# Substitutions in a minibinder against orange carotenoid-binding protein

An exposed phenylalanine marked the site on orange carotenoid-binding protein where an 81-residue minibinder was modelled, beside a nonpolar patch edged by asparagines and arginines. All structures and binding effects described here were computed, and none was measured.

Target sequence: MVATSNQNLISTPVEAVDTAITQFQQLTTDDQLAALWFIYLQTGKAITPAAPGAARLQLAEGLLNQVKAMSHQEQLQFMRNLVEKVNTPETRAYGVLSANTKLAFWYRLAQWMEDGTVIPMPYGYRMSEKGTQTLAKIEWLEFNQQITILRRIVVDMGVDPLA

Starting binder: MSEEEIERVVKSLYFFLVLNDENDDPLYMEKLAEITREGFRAFLDGGGVEDIREVFNRYEEYRENFYSFMEALEGYVRSQQ

Here is the predicted structure of the unmutated complex.
């Protein structure tokens, strides 16, 4: 045991991102969905309506229209199925999207949750202590790290039919 | 513009660039954020298209992001009218 090991008390930027993702993935399904909503609130308020990549949303347009046409309960079940990797036509349609198209997909869903087109965050939902701690860690990261975390989380969701 | 307003615009421009770039390496993403901020600062300082291009051309890996940046910036400018 040498003194130099005590001088590395701060995570590297890559380690901070990896730690946050690992902690997020240990949360329950509903805590993961709630955490994604709160991360959207922190990052999405910075993003203006003029900024989204329209081409990315066109690639997901069919699936987005299907989800929009679902009932709120069906929308919630679809989002749970993404997290839990339940094999359905919809989770497979999501699974073949590129990483940035998955990110744009969730950005649109979150906008629709905000206006009620998609099931909003339930009033009174209580996130676990682990969920709250995970959010707190993400909240203090830089914006580019938060976007990296979001992209990697949403890439892990759904079912890749060729995997 | 306040620093808070500048950061909101920079984050919006940055997100647009991210959606148009497949590279997900965290260090690449960090540098792209820095370059986006520099490009917007060049614009705020009265820089023209070539001044902004030079920001992106300093870093060969980010040269093509100039085109996405200009598209996003034009959208921002139109939204101010």
């Amino acid at each position: 045991m040498v003194a130099t090991s005590n001088q590395n008390l701060i995570s590297t930027p890559v380690e901070a991102v990896d730690t946050a993702i690992t902690q997020f993935q240990q949360l329950t399904t509903d805590d993961q969905l709630a955490a994604l909503w709160f991360i959207y609130l922190q990052t999405g308020k910075a993003i203006t309506p003029a900024a989204p990549g329209a081409a990315r949303l066109q690639l997901a347009e069919g699936l987005l229209n299907q989800v929009k046409a679902m009932s709120h309960q069906e929308q919630l079940q679809f989002m749970r199925n993404l997290v839990e990797k339940v094999n359905t036509p919809e989770t497979r349609a999501y699974g073949v999207l590129s990483a940035n198209t998955k990110l744009a997909f969730w950005y649109r869903l979150a906008q629709w949750m905000e206006d009620g087109t998609v099931i909003p965050m339930p009033y009174g939902y209580r996130m676990s202590e682990k969920g709250t701690q995970t959010l707190a860690k993400i909240e203090w990261l830089e914006f580019n790290q938060q976007i990296t975390i979001l992209r990697r989380i949403v890439v892990d969701m759904g079912v890749d039919p060729l995997a | 513009m306040s620093e808070e307003e500048i950061e909101r615009v920079v984050k919006s421009l940055y997100f647009f660039l991210v959606l148009n770039d497949e590279n997900d390496d965290p260090l690449y993403m960090e540098k792209l954020a820095e370059i986006t901020r520099e490009g917007f600062r060049a614009f705020l300082d009265g820089g023209g298209v070539e001044d902004i291009r030079e920001v992106f051309n300093r870093y060969e890996e980010y040269r093509e992001n100039f085109y996405s940046f200009m598209e996003a910036l034009e959208g921002y400018v139109r939204s101010q009218q």

That phenylalanine, target Phe143, met Lys11 and Tyr14 of the binder's first helix, which was joined to the second by an acidic loop. Each variant was compared with the parent sequence, the best design up to that point. Substituted residues always belong to the binder.

1. Changing loop aspartate 24 to serine reduced predicted binding. The aspartate had only grazed target Thr148, Arg151 and Arg152, and the variant could not be placed reliably on the target. A negative charge near those arginines may have helped even without close contact.

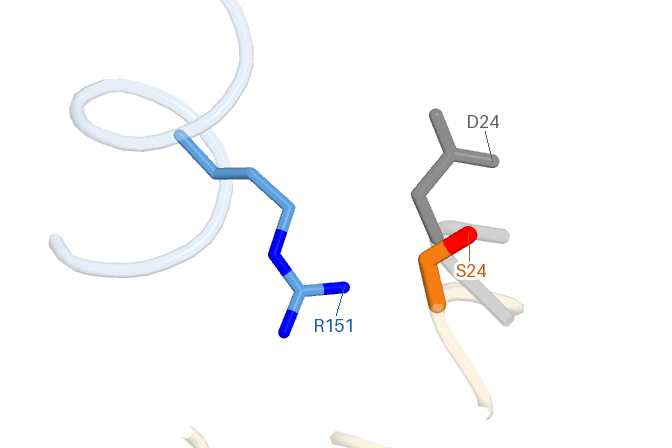
Aspartate 24 (gray) to serine (orange), with target Arg151 in blue. The close-ups each come from a single predicted structure, whose polar contacts are dashed; a bond that most other predictions lack is treated as absent in the text.

2. With proline 26 changed to tryptophan in the second helix, predicted binding was much weaker. Proline had lightly touched target Asn144, Thr148 and Arg152, whereas the variant had no dependable binding position. The bulky indole may have fitted poorly, or proline's rigidity may have been needed beside the loop.

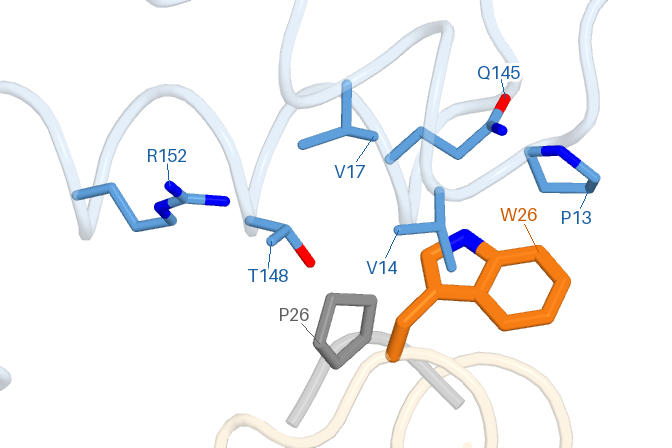
Proline 26 to tryptophan, with target Pro13, Val14, Val17, Thr148 and Arg152.

3. The substitution of lysine 11 to methionine, in the first helix, weakened predicted binding. Lysine had rested against target Ala46 and Phe143; the variant's placement was uncertain. Methionine is similarly long but uncharged, suggesting that a flexible nonpolar chain alone was insufficient.

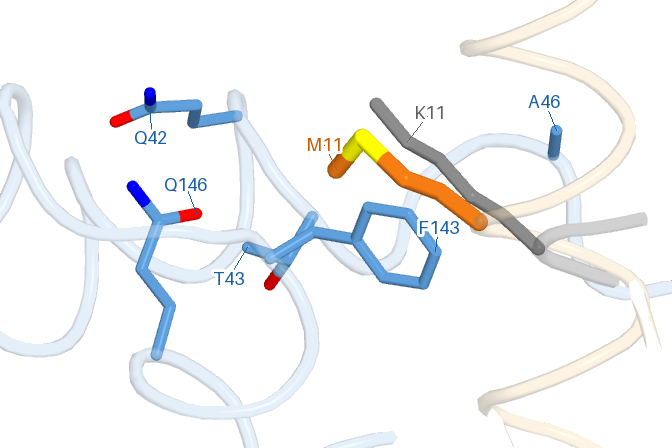
Lysine 11 to methionine, with target Thr43, Ala46 and Phe143.

4. Predicted binding fell when phenylalanine 15, also in the first helix, was changed to leucine. The ring had nestled among target Ile47, Leu103, Tyr107 and Ile147. No well-defined complex emerged with leucine, which probably filled this hydrophobic patch less completely.

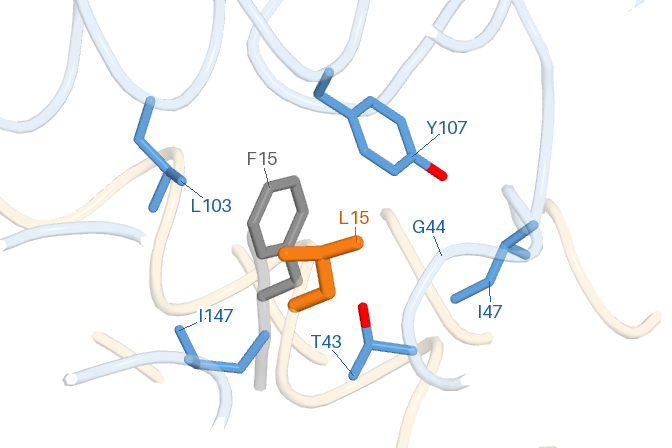
Phenylalanine 15 to leucine, with target Ile47, Leu103, Tyr107 and Ile147.

5. Methionine 29 to lysine, in the second helix, gave weaker predicted binding. Methionine had lain against target Arg151, and the variant found no clear position. Repulsion between lysine and that arginine was a plausible cause.

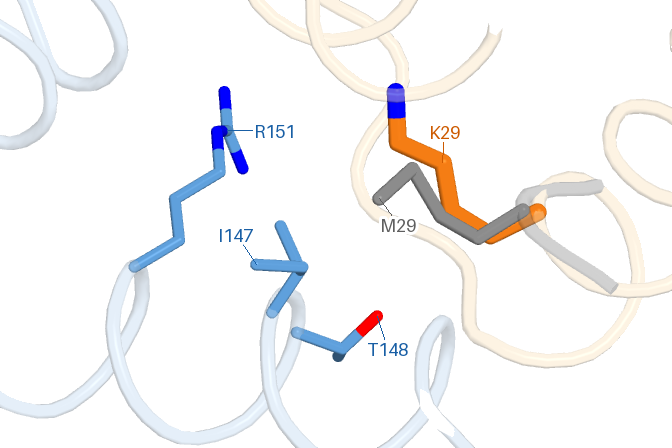
Methionine 29 to lysine, with target Ile147, Thr148 and Arg151.

6. Changing lysine 11 to phenylalanine reduced predicted binding. The ring kept target Phe143 but exchanged Ala46 for Thr43 and Ile147. Binder Val10 and Ala33 also reached Phe143, and binder Asp24 formed a salt bridge with target Arg151. These gains did not explain the decline, which may reflect the loss of lysine's charge or its Ala46 contact.

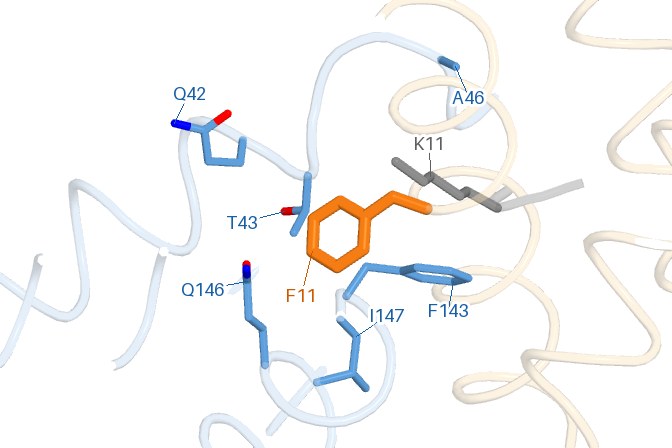
Lysine 11 to phenylalanine, with target Thr43, Ala46, Phe143 and Ile147.

7. Changing loop glutamate 22 to aspartate greatly improved predicted binding. Glutamate had merely brushed target Arg56, Ser98 and Asn100, whereas aspartate hydrogen-bonded to Asn100. Shorter by a methylene group but equally charged, it may have let the loop settle better against the target. This variant became the parent sequence.

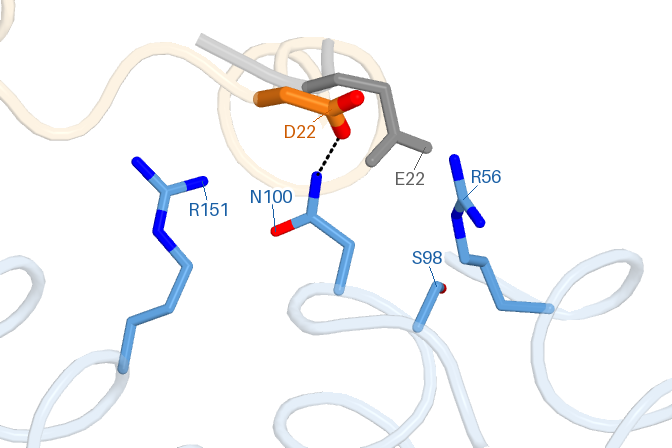
Glutamate 22 to aspartate, with target Arg56, Ser98, Asn100 and Arg151.

8. Aspartate 25 to threonine, in the loop, left predicted binding much weaker. Aspartate had made no persistent contact with the target, and the variant could not be positioned with confidence, so contacts offered no explanation. Aspartate often caps the start of a helix and may have done so here.

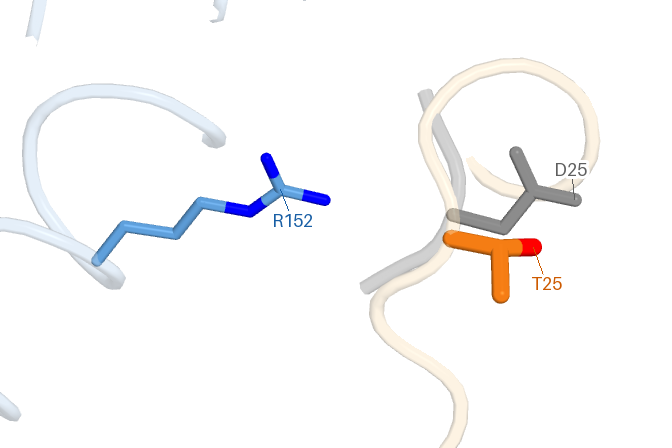
Aspartate 25 to threonine, overlaid on the parent's pose, with target Arg152.

9. When valine 18, late in the first helix, was changed to glutamine, predicted binding dropped sharply. Valine's side chain had touched target Ile147 while its backbone hydrogen-bonded to Asn100 and Arg151. The variant lacked a reliable pose, perhaps because a longer, polar side chain disturbed the packing that positioned this backbone.

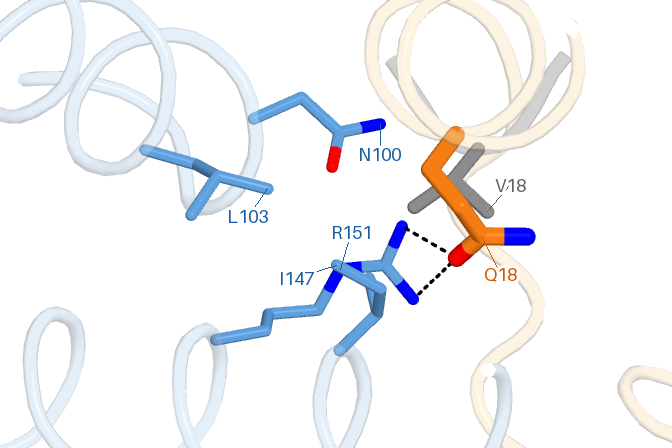
Valine 18 to glutamine, with target Asn100, Leu103, Ile147 and Arg151.

10. Glutamate 30 to serine, in the second helix, greatly reduced predicted binding. Glutamate had skimmed target Pro13 and Asn144; serine skimmed only Asn144. Binder Met29 gained contact with target Thr148, while binder Tyr14 lost target Ile147. The faint local contacts hardly explained so large an effect, though serine's low helix propensity may have contributed.

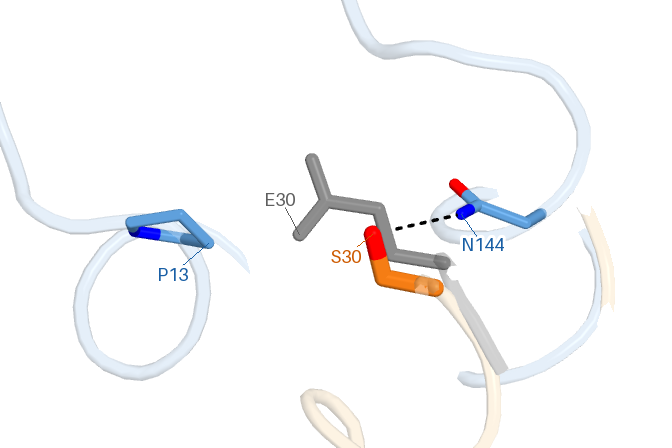
Glutamate 30 to serine, with target Pro13 and Asn144.

11. With loop aspartate 21 changed to serine, predicted binding was far weaker. The backbone still hydrogen-bonded to target Asn100 but no longer to Arg151. Binder Asp22 lost its bond to Asn100, and target Ile147 met binder Met29 in place of Tyr14. The spread of changes suggested that Asp21 helped shape the loop.

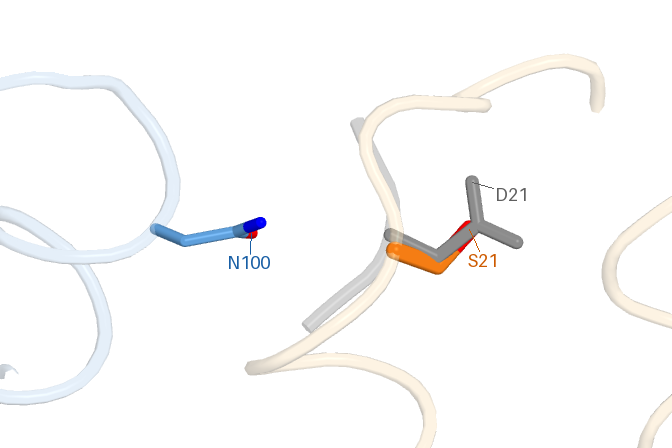
Aspartate 21 to serine, with target Asn100.

12. Changing aspartate 24 to tyrosine strongly reduced predicted binding. In the parent sequence, aspartate now held target Arg152 through a salt bridge and a backbone hydrogen bond. Tyrosine instead lay against target Ala99, Asn100 and Arg151, and the binder shifted. Its Val18 and Asp21 lost their backbone bonds to Arg151, and its Asp22 lost Asn100. As with serine here, removing the charge was a likely cause.

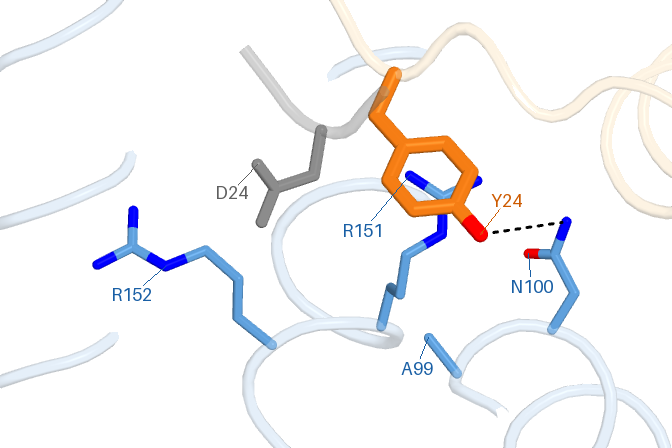
Aspartate 24 to tyrosine, with target Ala99, Asn100, Arg151 and Arg152.

13. Tyrosine 14 to phenylalanine, in the first helix, gave stronger predicted binding. Either ring contacted target Phe143, Asn144 and Ile147. Binder Ala33 gained contact with Asn144, although binder Asp22 lost its hydrogen bond to target Asn100. Without a hydroxyl, the ring may have been easier to bury on this largely nonpolar surface. The variant, which retained Asp22, became the parent sequence.

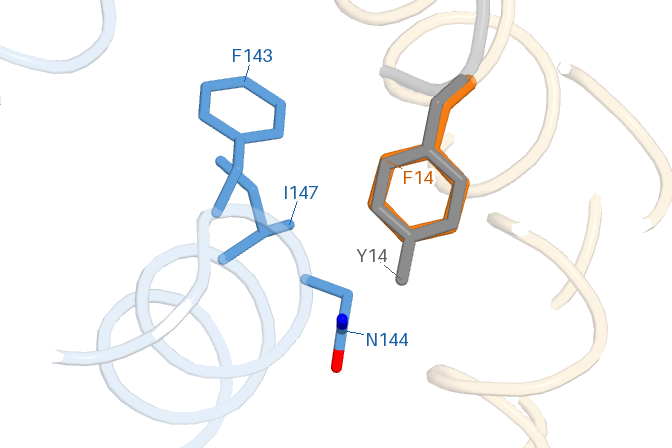
Tyrosine 14 to phenylalanine, with target Phe143, Asn144 and Ile147.

14. After glutamate 30 was changed to alanine, predicted binding was weaker. Alanine kept only the glancing contact with target Asn144, and binder Pro26 lost its packing against target Pro13. Since alanine favors helices, helix propensity could not explain both substitutions here; glutamate's length or charge may have helped orient this helix.

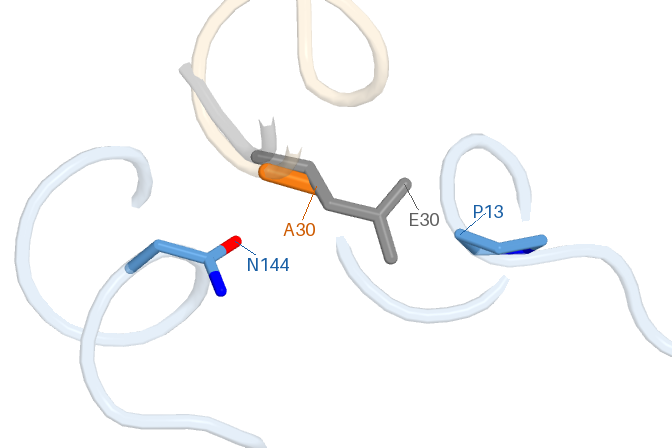
Glutamate 30 to alanine, with target Pro13 and Asn144.

15. Lysine 11 to tyrosine made predicted binding much weaker. Tyrosine gave up target Ala46, hydrogen-bonded to Thr43, and pressed against Thr43, Ile47, Phe143 and Ile147. Binder Val10 reached Phe143, binder Leu19 met target Asn100, and binder Asp22 regained its bond to Asn100. As with phenylalanine, added contacts apparently could not make up for losing lysine.

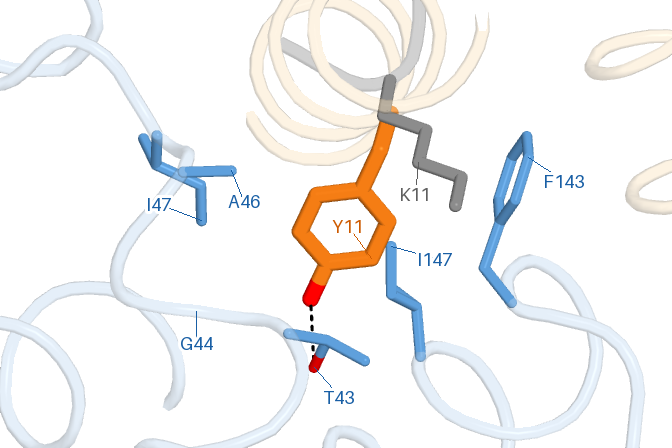
Lysine 11 to tyrosine, with target Thr43, Ala46, Ile47, Phe143 and Ile147.

16. Changing serine 12 to leucine, in the first helix, reduced predicted binding. Serine had hydrogen-bonded to the backbone and side chain of target Thr48. Leucine leaned on target Ile47 instead, and binder Asp24 gained a salt bridge with target Arg151. Neither gain seemed to compensate for the missing hydroxyl.

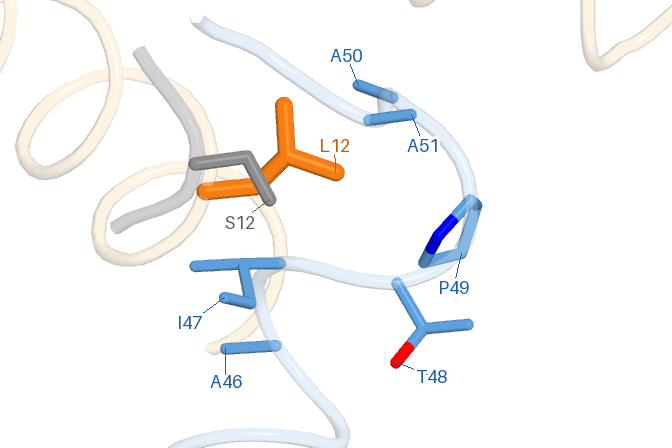
Serine 12 to leucine, with target Ala46, Ile47, Thr48 and Pro49.

The best design combined glutamate 22 to aspartate with tyrosine 14 to phenylalanine. Its interface was modelled with confidence, and its predicted binding was far stronger than that of the starting binder.

Final binder: MSEEEIERVVKSLFFFLVLNDDNDDPLYMEKLAEITREGFRAFLDGGGVEDIREVFNRYEEYRENFYSFMEALEGYVRSQQ

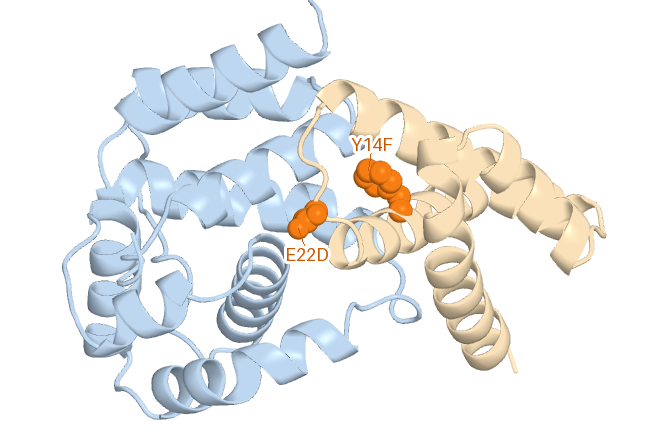
The final complex, with the target pale blue, the binder pale orange, and the substituted Phe14 and Asp22 side chains as orange spheres.

Overall, the predictions favored a hydrophobic face on the binder's first helix: Phe14 against target Phe143, Asn144 and Ile147, Phe15 against Ile47, Leu103 and Ile147, and a compact Val18 against Ile147. Binder Phe16 and Leu19, which were never varied, extended this face to target Pro52 and Leu103. Alongside it, they favored lysine at binder position 11, by target Ala46 and Phe143, and a small hydroxyl side chain at 12 for target Thr48.

In the binder's loop, whose backbone hydrogen-bonded to target Arg151 and Arg152, the predictions favored aspartate at 21, 22, 24 and 25, with Asp24 pairing with Arg152. In the second helix, they favored keeping Pro26, Met29 and Glu30. They disfavored aromatic rings at 11 or 26, leucine at 12 or 15, glutamine at 18, a positive charge facing target Arg151, and removal of the loop's aspartates, even one with no steady contact with the target.